The site on this KTSC domain-containing protein poses a mixed chemical problem. Loop, strand and helix meet in a surface where nonpolar and acidic side chains lie close together, and a binder has to make up for the water it displaces from both. Our candidate is a helical minibinder of 79 residues. Every structure and binding outcome described here is computed, not measured.

Target sequence: MQFNKLDLSNILAISHNDDYLAIAIDRGDRLDIIEIPAPKAAYEGLVQLNEIAASDSPELAASIDFYQLPGVQAEIPMLPVHSTMANSIGYDPDRHLLQIEFKNGSVYEYEGVDEETWEDLLSTNSPGGFYNREIKGNYRSRRLD

Starting binder, our first reference: SEEIPERIRPLFKRIAQIVKASKGEKKERVRQLLREVVALYAIAANILKAVGDKPLSPQTRQVAEALVEKAKKLVEAAQ

Predicted structure:
Amino acid sequence: MQFNKLDLSNILAISHNDDYLAIAIDRGDRLDIIEIPAPKAAYEGLVQLNEIAASDSPELAASIDFYQLPGVQAEIPMLPVHSTMANSIGYDPDRHLLQIEFKNGSVYEYEGVDEETWEDLLSTNSPGGFYNREIKGNYRSRRLD
Amino acid sequence: SEEIPERIRPLFKRIAQIVKASKGEKKERVRQLLREVVALYAIAANILKAVGDKPLSPQTRQVAEALVEKAKKLVEAAQ
């Protein structure tokens, strides 16, 4: 077993999309945004590492999102929407999962939603109407909150 | 602050409309650009969560501006 020394203290944030890992780096005199080829599993490992490291920092631990701590699933980015029905929507194109946060605070996850349906939802002028016609009752769903 | 998300949010709708209007190889390329803009939004959201109610530092402000400029260039590439 071989260990490598790490110093990641200047990494402000990370993200992953479609086999690329985006990294925000504080260089002191500038901020760099770099993108590298990396599998989603590498991103997920970094998220877990950050959560483990941050657990020894009370201030940072208080700000950590404890989403699905028993699971290792990454948080789906939620986009605010202008709708009378929902506050935000999000999509995971690798797992085909649609999430909707409704005005009453409930959050639902919908399975098997293809990316074209997500893109249509993003582009519509009536997200509530689209939800009622195309999503509601058409997919297996579960409540997350 | 919602400043960073509000500057990136209209770009989602614009790229999604371009994806819908596109076909074949162009559609897949523009779809990839949309995924990159969503990734930039996710970075912005994580920064705001970590900052909480504190004022943005000059470093954090600089990262925010870089994210917005990157997102704008992705929209230009989609056209």

## Trial 1: Position 31

Swapping R to Q at position 31, in the binder's second helix, gives a poorer predicted binder. A positive charge is gone, but neither design can be placed reliably on the target, so contacts cannot tell us why.

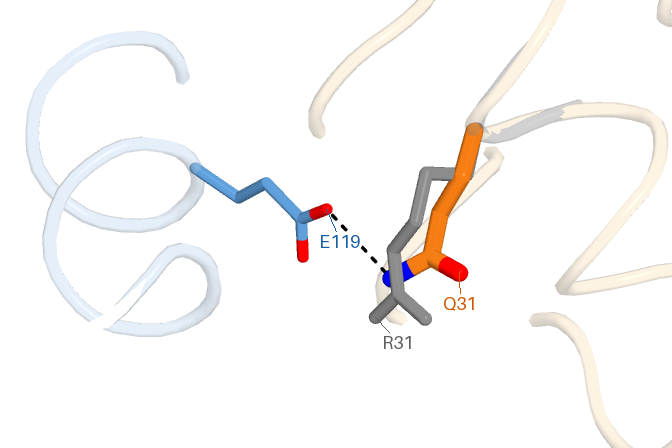
R to Q at position 31, overlaid, with the old side chain gray, the new one orange and target E119 blue. The close-ups each come from a single predicted structure, whose polar contacts are dashed; some don't hold up in repeat predictions, and the text doesn't count them.

## Trial 2: Position 38

V to W at position 38, also in helix 2, makes a far better predicted binder, which becomes the reference. The binder now has a well-defined placement. Its tryptophan lies against target P77, L79, G90 and W118 and hydrogen-bonds to the backbone of Y91. The indole probably serves as an anchor, offering both a broad nonpolar face and an NH donor that valine lacks.

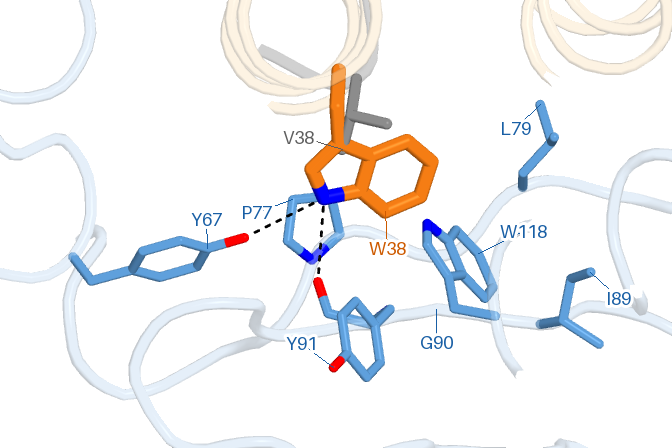
V to W at position 38, overlaid, among target P77, L79, G90, Y91 and W118.

## Trial 3: Position 36

With E to N at position 36, predicted binding is essentially unchanged, and the reference stays. Neither side chain at this helix 2 position engages the target consistently. The binder moves and its Q17 leaves target S123, apparently at little cost.

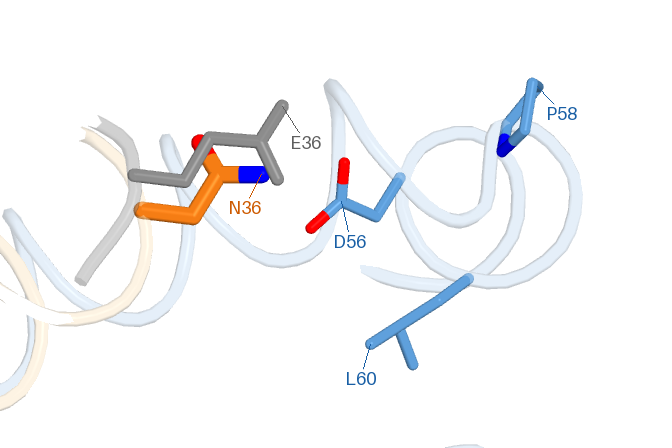
E to N at position 36, with target D56, P58 and L60.

## Trial 4: Position 20

In helix 1, K to D at position 20 yields a far poorer predicted binder. The lysine forms a salt bridge with target D120. Aspartate hydrogen-bonds to target S123 but brings negative charge up to E119 and D120, and the switch from attraction to repulsion likely outweighs that bond.

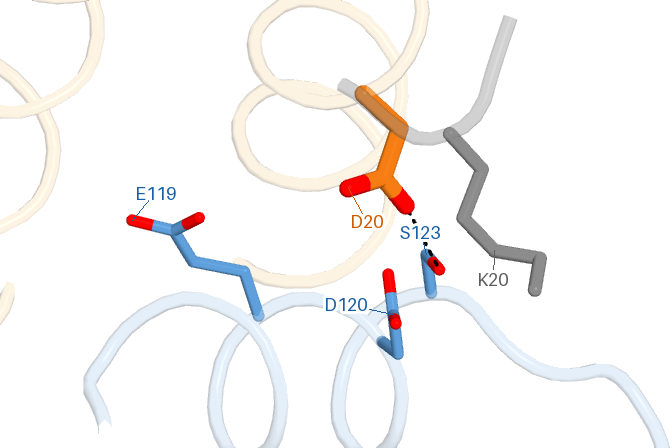
K to D at position 20, beside target E119, D120 and S123.

## Trial 5: Position 62

Q to Y at position 62, in helix 3, is a comparable predicted binder and is not kept. Although the pose changes, neither residue holds a contact with the target, so the ring seems to add nothing.

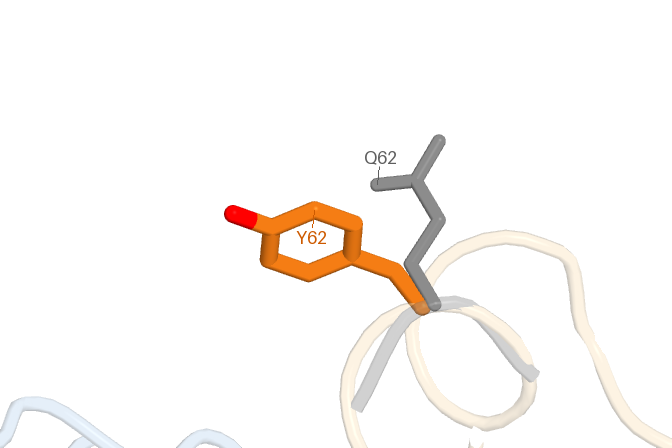
Q to Y at position 62, overlaid, with no target residue near enough to draw.

## Trial 6: Position 34

A far poorer predicted binder results from L to P at position 34. The leucine rests against target E119 and L122, whereas the proline variant has no reliable placement. Proline lacks the backbone NH that a helix needs, so it may distort helix 2 as well as remove packing.

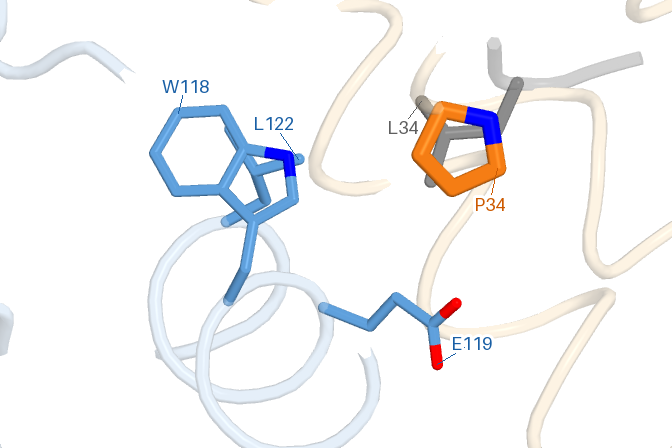
L to P at position 34, laid onto the reference pose near target W118, E119 and L122.

## Trial 7: Position 20

K to R at position 20 produces a poorer predicted binder. The salt bridge to target D120 survives in an altered pose, so that contact does not explain the drop. Perhaps lysine's compact ammonium tip fits more easily than a flat guanidinium group.

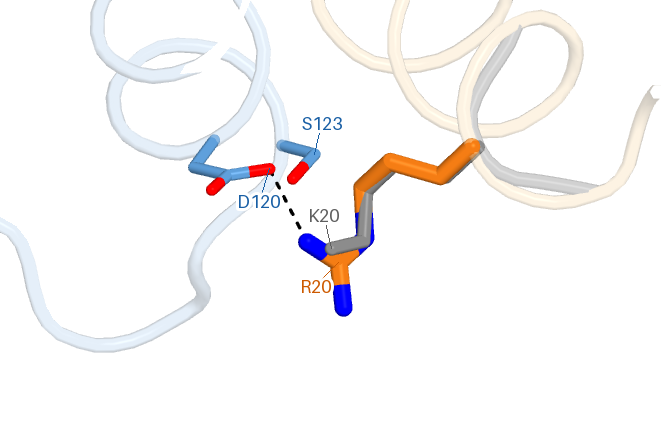
K to R at position 20, overlaid, with target D120 and S123.

## Trial 8: Position 12

The variant with F to L at position 12, in helix 1, is a better predicted binder and takes over as the reference. Both side chains touch target L79. The binder repositions, which suggests that the smaller leucine lets the surfaces settle together more comfortably.

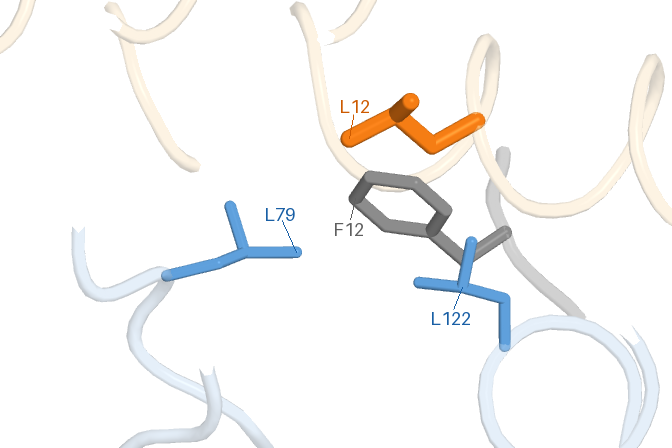
F to L at position 12, next to target L79 and L122.

## Trial 9: Position 35

R to W at position 35, in helix 2, leaves a far poorer predicted binder. Arginine's salt bridge to target E115 gives way to packing against Y91, P93, E115 and W118. The pose adjusts, and binder R31 goes from touching target E115 to pairing with its charge. These gains apparently cannot offset losing the original bridge or accommodating the ring.

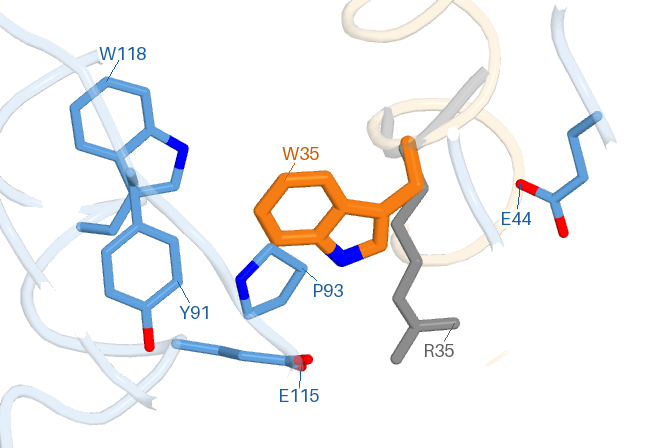
R to W at position 35, overlaid, with target Y91, P93, E115 and W118.

## Trial 10: Position 34

Changing L to F at position 34 gives a poorer predicted binder. In the current reference, leucine meets target L122, while phenylalanine also reaches W118 and E119. However, binder A16 loses its hold on target L122, so the larger ring may be displacing neighbouring packing.

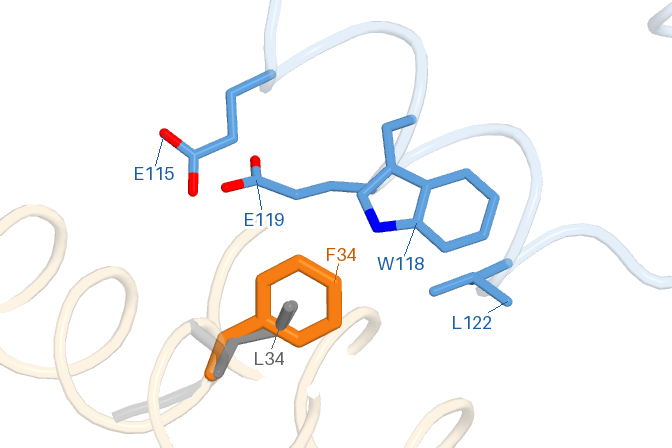
L to F at position 34, overlaid, near target W118, E119 and L122.

## Trial 11: Position 45

Further along helix 2, A to Y at position 45 is a better predicted binder and is carried forward as the reference. Alanine has no lasting target contact. Tyrosine lies along the target loop at E75, P77 and M78 and hydrogen-bonds to E75, which binder K49 now touches too. Its reach and polar tip plausibly help by extending the interface.

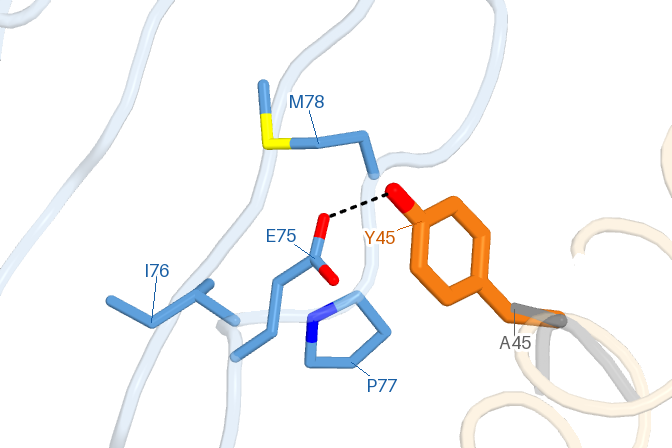
A to Y at position 45, overlaid, beside target E75, I76, P77 and M78.

## Trial 12: Position 31

R to K at position 31 makes a poorer predicted binder. Both residues lean on target E119, but only arginine forms a salt bridge, perhaps because it reaches further. Binder Q17 gains a hydrogen bond to the backbone of target S123, while binder V19 and Y45 lose packing against target E119 and E75, respectively.

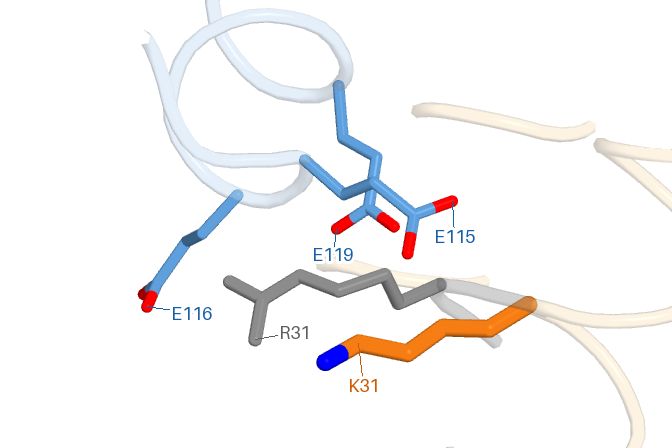
R to K at position 31, with target E115, E116 and E119.

## Trial 13: Position 55

P to E at position 55 is neither a better nor a poorer predicted binder, so the reference stands. This loop position has no persistent target partner in either pose, which may explain its tolerance.

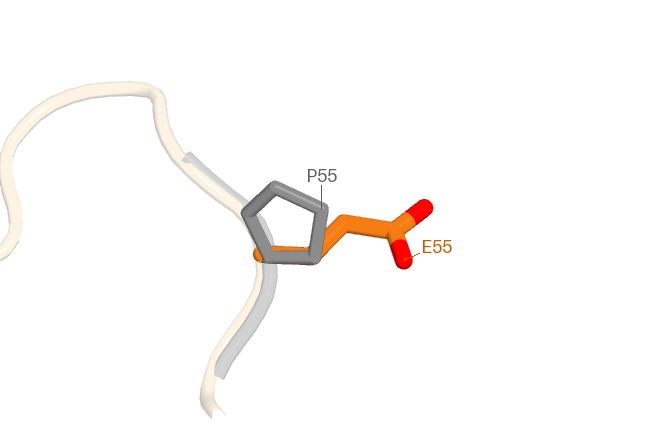
P to E at position 55, overlaid, with no target residue within drawing range.

## Trial 14: Position 12

With L to G at position 12, the design is a far poorer predicted binder. The side chain that meets target L79 disappears, and the placement becomes uncertain. Glycine may also loosen helix 1. Taken with phenylalanine, this suggests that an intermediate size suits the position.

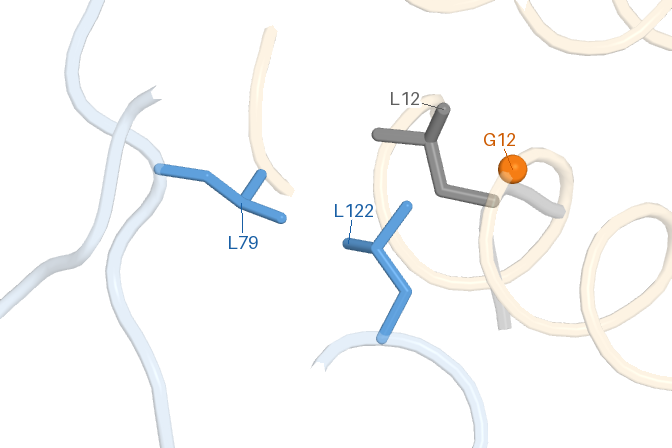
L to G at position 12, laid onto the reference pose by target L79 and L122.

## Trial 15: Position 34

The swap of L to K at position 34 gives a far poorer predicted binder. Lysine trades leucine's contact with target L122 for salt bridges to E115 and E119. As the binder moves, its A16 leaves target S123, and its Y45 loses both packing and hydrogen bonding to target E75. The new charge pairs seem to come at the expense of the wider fit.

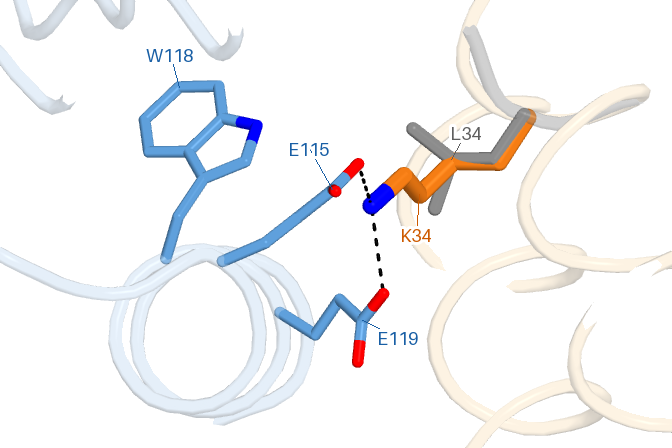
L to K at position 34, overlaid, with target E115, W118 and E119.

## Trial 16: Position 45

Y to L at position 45 is a far poorer predicted binder. Leucine keeps target P77 but gives up M78 and E75, including the hydrogen bond. Binder K49 also stops packing against target E75, and binder E6 loses its hydrogen bond to target H82. Nonpolar character alone appears insufficient here.

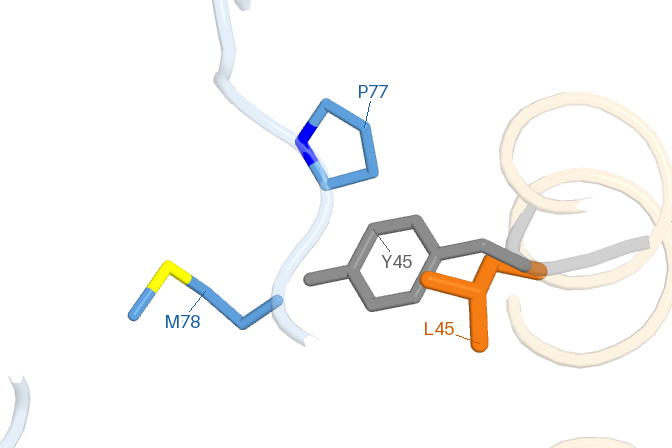
Y to L at position 45, overlaid, beside target P77 and M78.

## Trial 17: Position 41

In helix 2, Y to E at position 41 produces a far poorer predicted binder. Tyrosine covers target P77, M78 and L79 and hydrogen-bonds to the M78 backbone. With glutamate, no dependable pose emerges, probably because a carboxylate cannot replace the ring and is costly to bury against this nonpolar stretch.

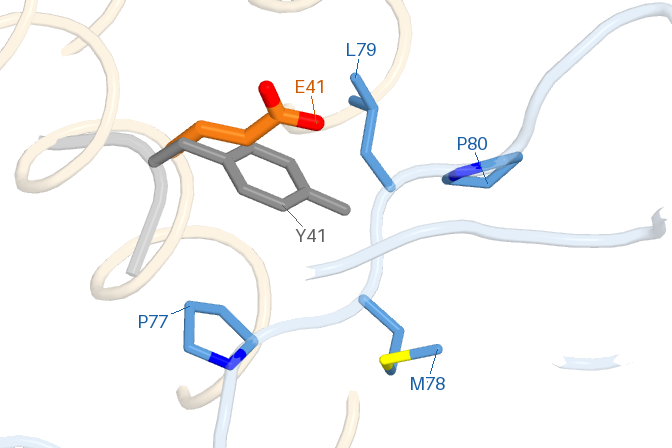
Y to E at position 41, laid onto the reference pose along target P77, M78, L79 and P80.

## Trial 18: Position 47

Predicted binding stays about level with I to L at position 47, and the swap is not retained. Neither isomer at this helix 2 position steadily touches the target. Binder Y45 and K49 lose packing against target E75, suggesting that this packing matters little by itself.

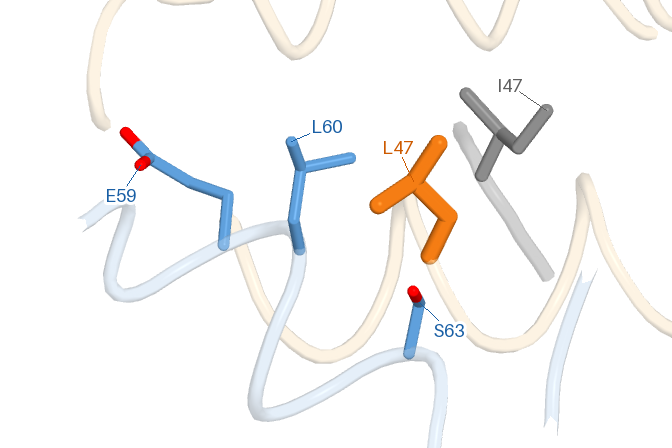
I to L at position 47, with target E59, L60 and S63.

## Trial 19: Position 38

W to V at position 38 restores the starting residue and gives a far poorer predicted binder. Valine retains target L79 but loses P77, G90, W118 and the Y91 backbone bond. Contacts rearrange elsewhere: binder P5 leaves target P80, binder R9 and L12 leave target L79, and binder L12, R31 and L34 gain contacts on the target helix. This supports the idea that tryptophan holds the binder in register.

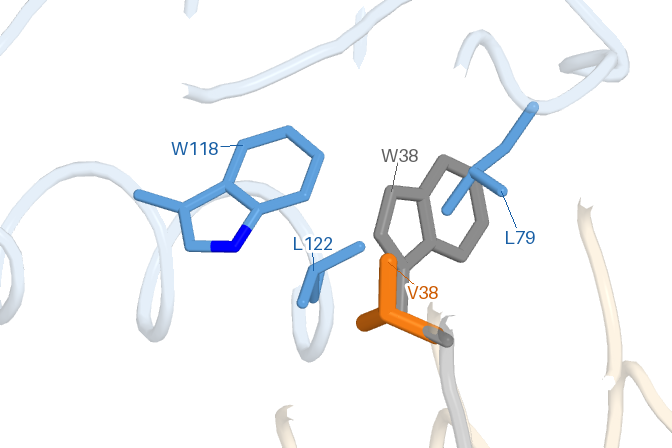
W to V at position 38, overlaid, with target L79, W118 and L122.

## What the predictions favor

The best design is the reference from trial 11, a far better predicted binder than the start, with a confidently modelled interface. It carries V to W at position 38, F to L at position 12 and A to Y at position 45.

Final sequence: SEEIPERIRPLLKRIAQIVKASKGEKKERVRQLLREVWALYAIAYNILKAVGDKPLSPQTRQVAEALVEKAKKLVEAAQ

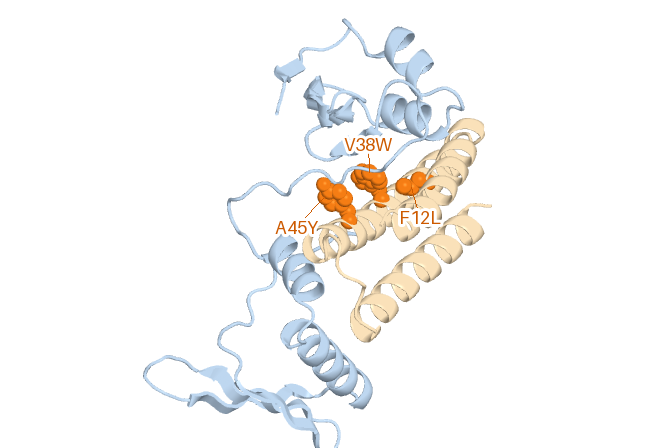
The final complex, with the target pale blue, the binder pale orange and side chains that differ from the start as orange spheres.

The predictions favor a row of aromatics on binder helix 2 that both pack and hydrogen-bond: W38 between the target's loop, strand and helix, then Y41 and Y45 along the loop. Beside them, medium-sized nonpolar side chains fare best, with binder L12 on target L79 and binder L34 on target L122. The acidic target helix calls for well-placed positive charges, pairing binder K20, R31 and R35 with target D120, E119 and E115, respectively. At positions 20 and 31, even exchanging lysine and arginine weakens predicted binding.

Binder positions 36, 47, 55 and 62 lack steady target contacts and tolerate the swaps tried. At the interface, the predictions argue against shrinking the aromatics, putting acid beside the target's acids or nonpolar loop, replacing the leucines with rings or helix breakers, adding charge at position 34, and trading the salt bridge at position 35 for bulk.